# A minibinder against a Maricaulaceae YbjN domain-containing protein

The starting design was a 63-residue minibinder with two helices joined by a loop, set against a YbjN domain-containing protein from Maricaulaceae.

Target sequence: MRFIDRSAIAVFVACMMFAPASHAQEGVIERIDAQALRALVTGLGHEITTETVSEAGQPVVAASNGQVNYVVAGTVCEDGQCQGMLSELVFTDTPVTLEVVNQVNQNYAAIKIVAMDDDHVVFSRYDVINGGTTLGALSTSVVTLLEVSSVIVRGNEE

Starting binder sequence: MIKLTEEERKEIDDLLNELAEKEKEAEESGEPIAAVYAKVAYIFHKVAIILTKIADEAEAEKR

Predicted structure:
Amino acid sequence: MRFIDRSAIAVFVACMMFAPASHAQEGVIERIDAQALRALVTGLGHEITTETVSEAGQPVVAASNGQVNYVVAGTVCEDGQCQGMLSELVFTDTPVTLEVVNQVNQNYAAIKIVAMDDDHVVFSRYDVINGGTTLGALSTSVVTLLEVSSVIVRGNEE
Amino acid sequence: MIKLTEEERKEIDDLLNELAEKEKEAEESGEPIAAVYAKVAYIFHKVAIILTKIADEAEAEKR
């Protein structure tokens, strides 16, 4: 039982090594542009609802995952190539107390929450790109924003 | 794809131009880029609110 079953374990290890090598083809980037933001959103299977590029070359992509609307943008840009990425999820008509805001920010490291205009709450995450990253890491960052915000909203519905 | 009205486009452009100006000022002063982001994130929160409201309204009209 033990020695023969170890052959099946070895097969699984080989498959995992093969699959990670395929995904490791993503290159390291130190800048992000409009095309990369679009590819990030569509690569997650999300719908782009609005795209715009400012006069200064800042790309902004508004998107939906089918349940919530969110925004990703490039920051600190030169010729449309950006050194940072800001991701935000807004709940409108959702008043929160500053006590709740502070409590959430104390308990969750991956995001920042902000009360805006007395009746909006913003969940925010920033990524510094100019030290090197991958589109896969940035995609994970967006998913982290959406998933952590969902946990927070469910935990505070009472 | 949602098309922005002229008013919505102008409001968003004005905010993004202000953000870009703050970023440029910080680069010229030698301020660390991370500190600039902390100072101007408020501006982008307004952009995200506007875009979210537009998307929410468009979804309500797709009936």
């Amino acid at each position: 039982m033990r020695f023969i079953d170890r052959s099946a374990i070895a097969v699984f290890v080989a498959c995992m090594m093969f699959a990670p090598a395929s995904h490791a083809q993503e290159g390291v980037i130190e800048r992000i542009d409009a095309q990369a933001l679009r590819a990030l959103v569509t690569g997650l299977g999300h719908e782009i609802t609005t795209e715009t590029v400012s006069e200064a070359g800042q790309p902004v992509v508004a998107a939906s995952n089918g349940q919530v609307n969110y925004v990703v943008a490039g920051t600190v840009c030169e010729d449309g190539q950006c050194q940072g990425m800001l991701s935000e999820l807004v709940f409108t008509d959702t008043p929160v107390t500053l006590e709740v805001v502070n409590q959430v920010n104390q308990n969750y490291a991956a995001i920042k929450i902000v009360a805006m205009d007395d009746d909006h709450v913003v969940f925010s995450r920033y990524d510094v790109i100019n030290g090197g990253t991958t589109l896969g890491a940035l995609s994970t960052s967006v998913v982290t924003l959406l998933e952590v915000s969902s946990v927070i909203v469910r935990g505070n519905e009472e | 794809m949602i098309k922005l009205t002229e008013e919505e486009r102008k409001e968003i452009d004005d905010l993004l131009n202000e953000l870009a100006e703050k970023e440029k000022e910080a680069e010229e002063s030698g301020e660390p880029i991370a500190a600039v982001y902390a100072k101007v994130a408020y501006i982008f929160h307004k952009v995200a609110i506007i875009l979210t409201k537009i998307a929410d309204e468009a979804e309500a009209e797709k009936r």

All structures and binding outcomes here came from computation, not experiment.

The binder lay across a face made mostly of β-strands. On its second helix, Phe44 rested against target Val60, Val71, Ala73, Leu86 and Glu88, His45 hydrogen-bonded to target Glu88, and Ile49 sat among target Val90, Met116, His120 and Val122. The binder's N-terminus made a backbone hydrogen bond with target Thr49, while its first helix and loop reached toward target Val76.

Each mutant was made from, and compared with, the best design so far, called the baseline.

## His45Asn/Ile49Val

The His45Asn/Ile49Val mutant was predicted to bind more weakly than the baseline and was set aside. Asn45 kept only a backbone hydrogen bond to target Glu88 and lost His45's contact with target Val114. Val49 no longer reached target Met116 or Val122. Both side chains had shrunk, probably leaving this patch underfilled, though their effects could not be separated.

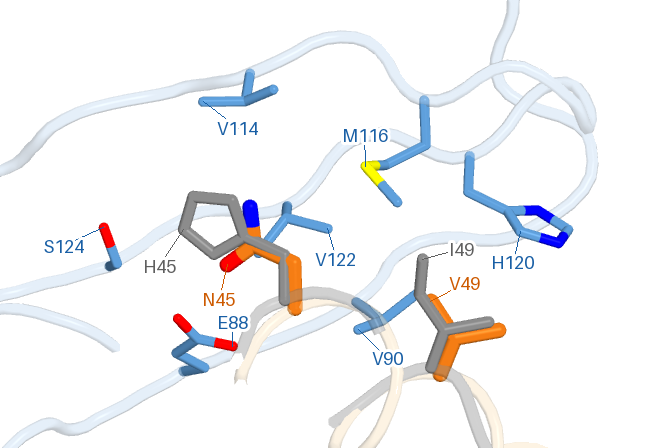
His45Asn/Ile49Val near target Glu88, Val90, Met116 and Val122, with old side chains gray, new ones orange and target residues blue. These views use one predicted model apiece and draw its polar contacts as dashes; some don't hold up in repeat predictions, and the text doesn't count them.

## Leu19Phe/Ala48Lys

Leu19Phe/Ala48Lys greatly impaired predicted binding and was dropped. Leu19 had only grazed target Gln58, whereas Ala48 had fitted against target Val71 and Glu88. The mutant could not be placed reliably on the target, so its contacts were unknown. A long, charged lysine plausibly overcrowded a space suited to a methyl group, but Phe19 may have contributed.

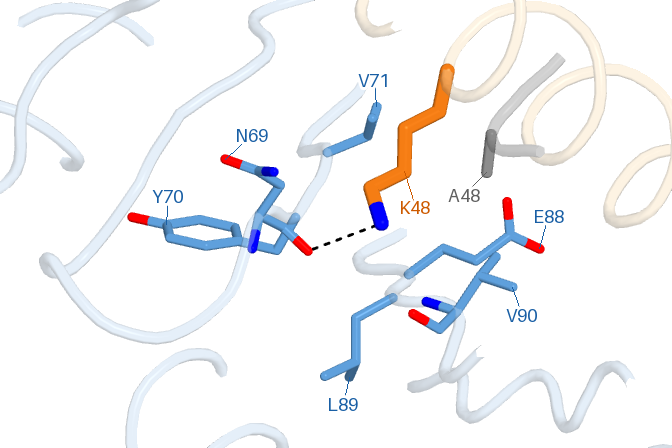
Ala48Lys beside target Val71, Glu88 and Val90.

## Glu27Leu/Tyr37His

With Glu27Leu/Tyr37His, predicted binding improved, and this mutant became the baseline. In the binder's loop, Tyr37 had leaned on target Val76 and Tyr126. His37 kept both, added target Gln83 and Val128, and hydrogen-bonded to target Tyr126 and Asn130. Its compact ring, able to donate and accept hydrogen bonds, seemed suited to this partly polar site. Leu27 lost the glutamate's faint contacts with target Val76 and Gln83, making histidine the likelier, though unproven, contributor.

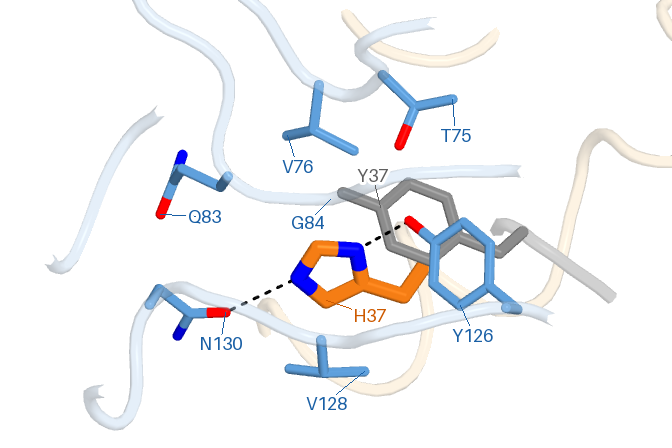
Tyr37His among target Val76, Gln83, Tyr126, Val128 and Asn130.

## Asn17Tyr/Glu23Ile

The predicted effect of Asn17Tyr/Glu23Ile was negligible, and the baseline stayed. On the first helix, Asn17 had brushed the target around Glu55 and Ala56, while Tyr17 found no lasting partner. Ile23 preserved contact with target Val76 but could not make Glu23's hydrogen bond to its backbone. That bond appeared dispensable, at least in this combination.

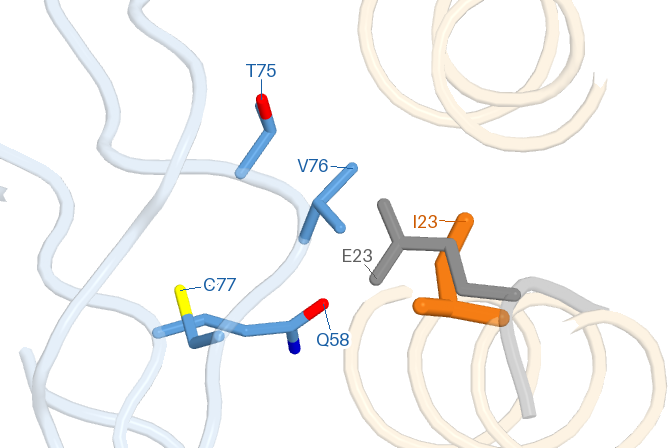
Glu23Ile next to target Thr75, Val76 and Cys77.

## Ala20Arg/Ile49Met

Modelling Ala20Arg/Ile49Met suggested poorer binding, so neither replacement was kept. Arg20 reached further than the alanine, hydrogen-bonding to the backbone of target Cys77. Met49 traded target Val122 for Asp117, and binder Lys53 lost its contacts with target Thr92 and His120. Flexible methionine may have fitted less snugly than branched isoleucine, although the arginine could also have been responsible.

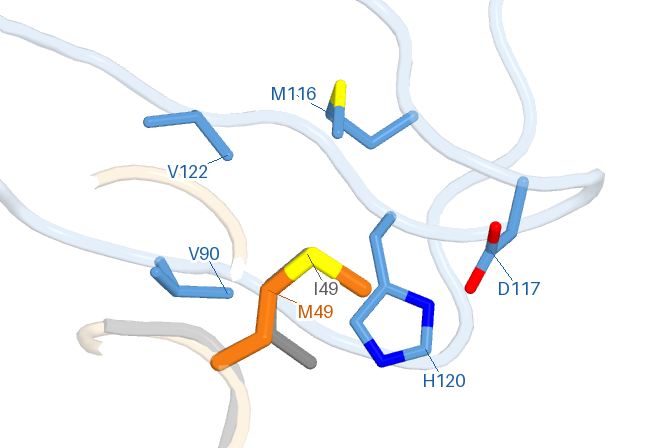
Ile49Met near target Val90, Met116, Asp117, His120 and Val122.

## Leu19Lys/Asp56Glu

The Leu19Lys/Asp56Glu mutant was a stronger predicted binder and became the baseline. Asp56 had hydrogen-bonded to target Asn69. Glu56, longer by one methylene, instead bonded to and lay against target Thr92. Lys19 stayed at the margin, near target Gln58 and Thr75, but binder Asp13 and Asn17 gained hydrogen bonds to the backbone of target Glu55 and Ala56, respectively. The benefit could have come from either helix.

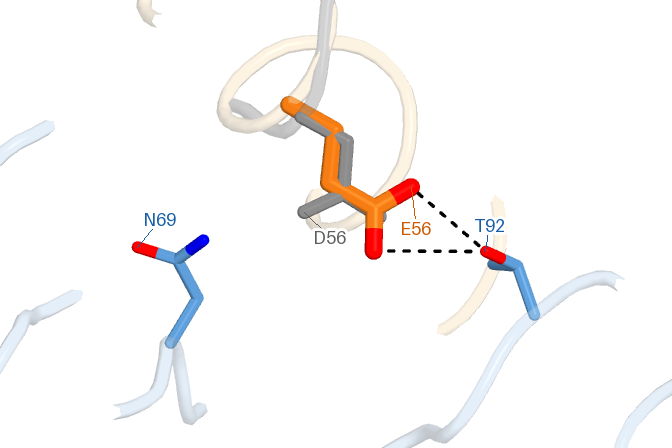
Asp56Glu with target Asn69 and Thr92.

## Glu31Leu

Glu31Leu sharply reduced predicted binding and was discarded. Neither side chain at this loop position made a stable contact with the target. Elsewhere, binder Leu16 lost a backbone hydrogen bond to target Gln58, while binder Lys19 gained bonds to target Gln58 and Gly74. These shifts did not explain so large a loss. The glutamate may have supported the loop's shape.

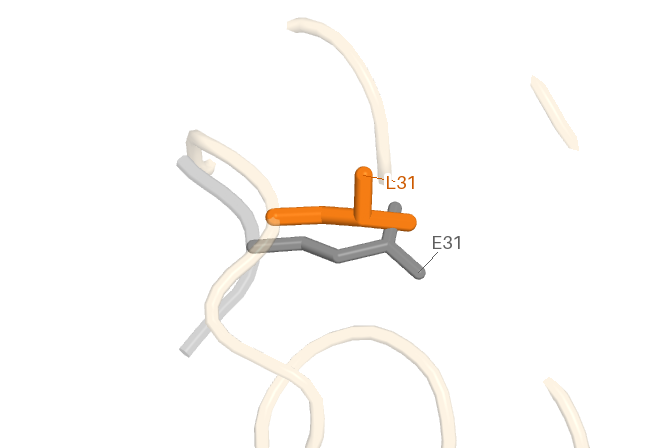
Glu31Leu, with no target residue close enough to be drawn.

## Leu27Phe

With Leu27Phe, predicted binding remained about the same, and leucine was retained. Leu27 had skimmed target Val76, and the phenylalanine made no persistent contact. Extra hydrophobic bulk at this end of the first helix apparently had no surface to bury against.

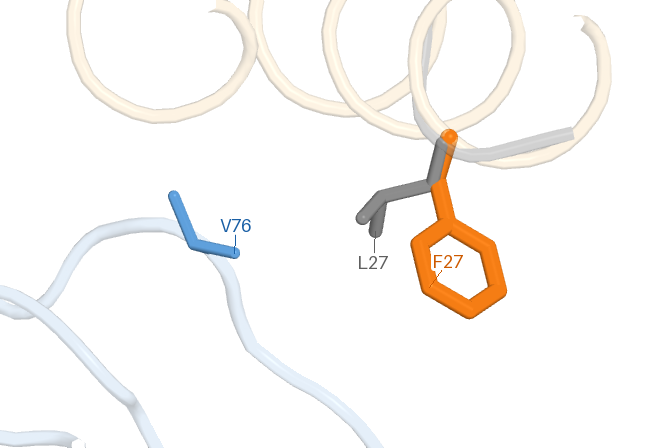
Leu27Phe near target Val76.

## Lys46Ala/Ile49Arg

Predicted target engagement fell with Lys46Ala/Ile49Arg, so the baseline stood. Ala46 gave up only a glancing contact with target Met116. Arg49 formed a salt bridge with target Asp117 and still touched His120, but abandoned Val90, Met116 and Val122. The ion pair probably could not repay the lost hydrophobic burial. Like valine and methionine, arginine lost target Val122, though each had been tested alongside another replacement.

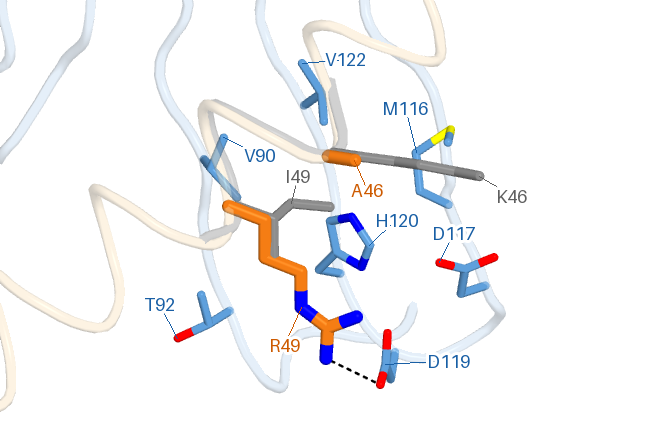
Lys46Ala/Ile49Arg near target Val90, Met116, Asp117, His120 and Val122.

## Arg9Gln/Val36Ile

Modelling Arg9Gln/Val36Ile pointed to weaker binding, and the pair was dropped. Gln9 preserved the hydrogen bond to target Thr52, but binder Asp13 lost its contacts with target Ser54 and Glu55. In the loop, Ile36 engaged target Val76 less than the valine had. Either loosening might have accounted for the decline.

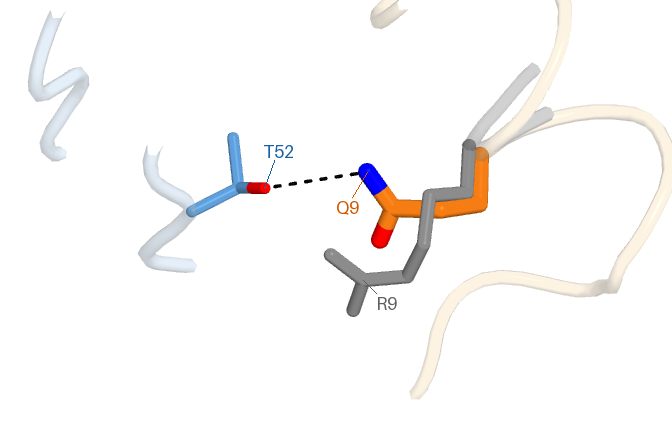
Arg9Gln beside target Thr52.

## Ala38Gly

The Ala38Gly mutant was predicted to bind more strongly and became the baseline. Ala38 had made no consistent contact, and Gly38 only just reached target Tyr126. Nearby, binder Ile33 gained contact with target Gln83, while binder His37 left target Val76. Glycine permits backbone angles that alanine disfavors, so the loop may have settled more comfortably.

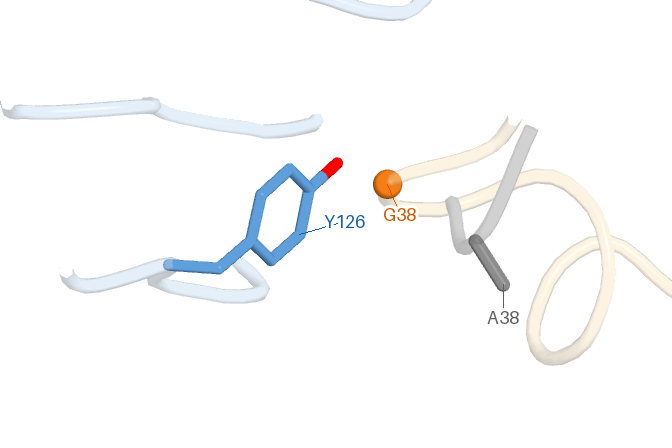
Ala38Gly near target Tyr126.

## Ile2Leu/Thr52Leu

Ile2Leu/Thr52Leu impaired predicted binding and was not kept. Leu2 reproduced the isoleucine's contacts with target Thr49. Binder Thr52 had rested on target Val90, and Leu52 spread onto target Asn69, Tyr70 and Leu89 as well. However, binder Lys53 and Glu56 lost their hydrogen bonds to target His120 and Thr92, respectively. The larger side chain may have nudged this end of the helix out of position.

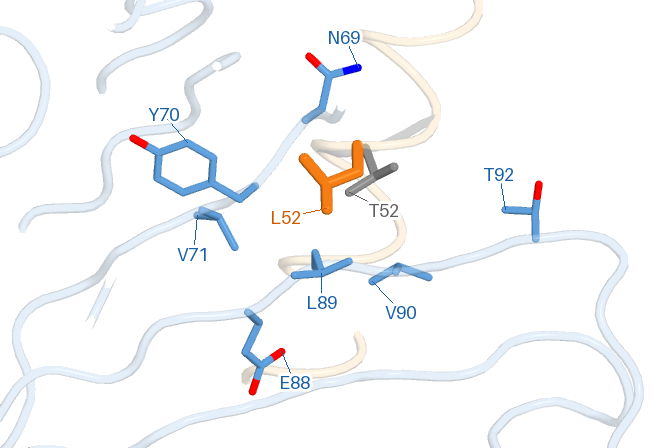
Thr52Leu among target Asn69, Tyr70, Leu89, Val90 and Thr92.

## Thr52Tyr/Glu59Ser

With Thr52Tyr/Glu59Ser, predicted binding deteriorated, and the baseline was retained. Tyr52 kept target Val90 and reached target Thr92, while binder Lys53 lost contact with that threonine and Glu56 lost its bond to it. This echoed Leu52 and again suggested crowding. The shorter Ser59 also lost Glu59's hydrogen bond to target Asn69, offering another possible cause.

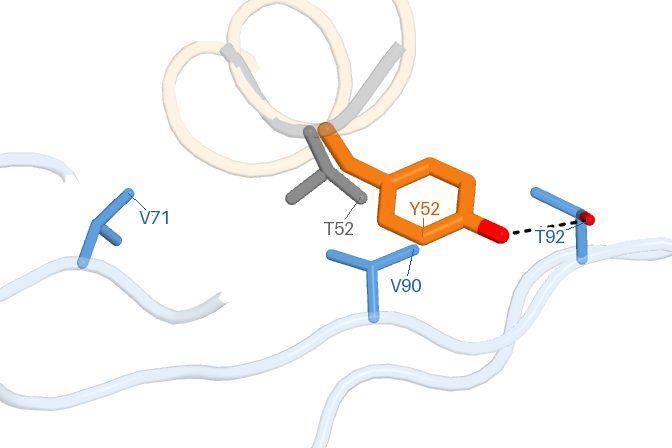
Thr52Tyr beside target Val71, Val90 and Thr92.

## Lys53Gln

Lys53Gln left predicted target engagement comparable to the baseline and was not adopted. Lys53 had lain against target Thr92 and His120, hydrogen-bonding to the latter, whereas Gln53 merely brushed them. Those contacts therefore seemed to add little, and their loss alone was unlikely to explain the earlier declines.

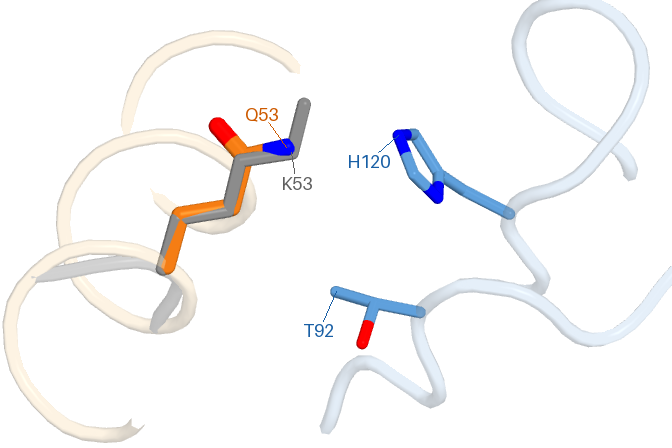
Lys53Gln next to target Thr92 and His120.

## Asp13Leu

Modelling Asp13Leu suggested essentially unchanged binding, so aspartate stayed. Asp13 had hydrogen-bonded to the backbone of target Glu55 while sitting near its negative charge. Leu13 removed both the bond and the repulsion and rested on target Ser54, while binder Asn17 picked up a bond to the Glu55 backbone. Gains and losses may have cancelled.

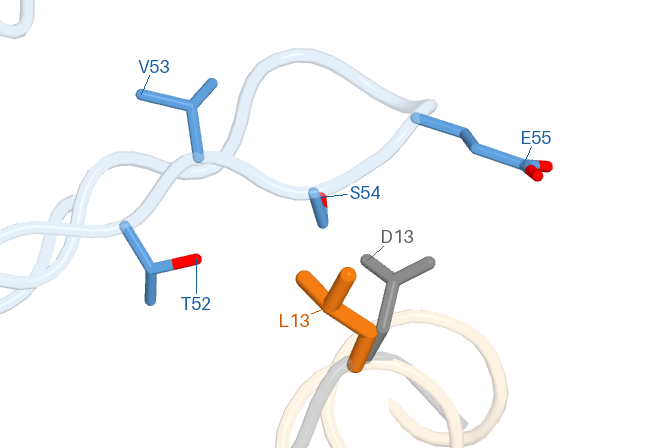
Asp13Leu near target Ser54 and Glu55.

## Asn17Lys/His37Asn

The Asn17Lys/His37Asn mutant was a weaker predicted binder and was set aside. Lys17, like the asparagine, stayed peripheral, though binder Leu16 and Ala20 lost interactions with target Gln58. Asn37 hydrogen-bonded to target Thr75 and Tyr126 but lost His37's contacts with target Gln83, Val128 and Asn130. An amide probably could not cover the same surface as the ring, although this replacement was not tested alone.

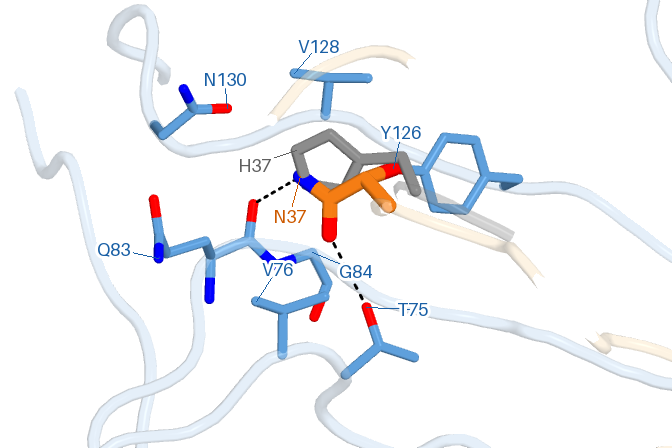
His37Asn among target Thr75, Gln83, Tyr126, Val128 and Asn130.

## The final design and what the target favors

The best design carried Leu19Lys/Glu27Leu/Tyr37His/Ala38Gly/Asp56Glu. It was predicted to bind far better than the start, with a confidently modelled interface.

Final binder sequence: MIKLTEEERKEIDDLLNEKAEKEKEALESGEPIAAVHGKVAYIFHKVAIILTKIAEEAEAEKR

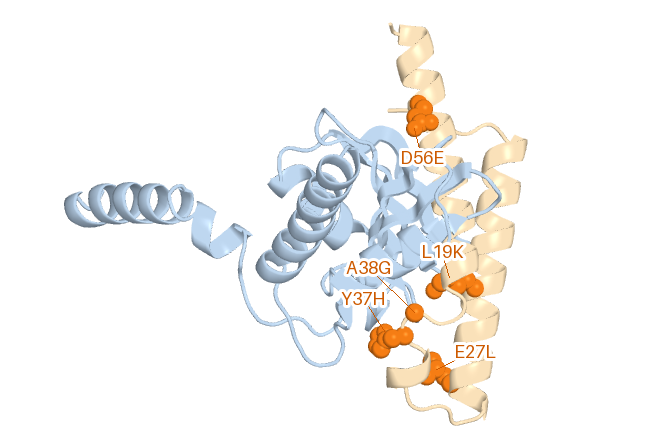
The final complex, with the target pale blue, the binder pale orange and side chains that differ from the start shown as orange spheres.

The predictions favored a closely fitted second helix on the target's largely hydrophobic strands. That meant histidine at binder position 45 to meet target Glu88, isoleucine at 49 to reach target Val90, Met116 and Val122, and small side chains at 48 and 52. Binder Phe44 and Leu51 also lay in this core but were never varied. Toward the helix's end, the favored design had glutamates at 56 and 59, bonding to target Thr92 and Asn69.

In the binder's loop, the predictions favored histidine at 37, within reach of target Tyr126 and Asn130, glycine at 38, and glutamate at 31 despite its distance from the target. Binder positions 13, 27 and 53 tolerated the single replacements tried. Much of the other evidence came from paired replacements, but it argued against adding bulk at 48 or 52, or trading the hydrophobic fit at 49 for a salt bridge.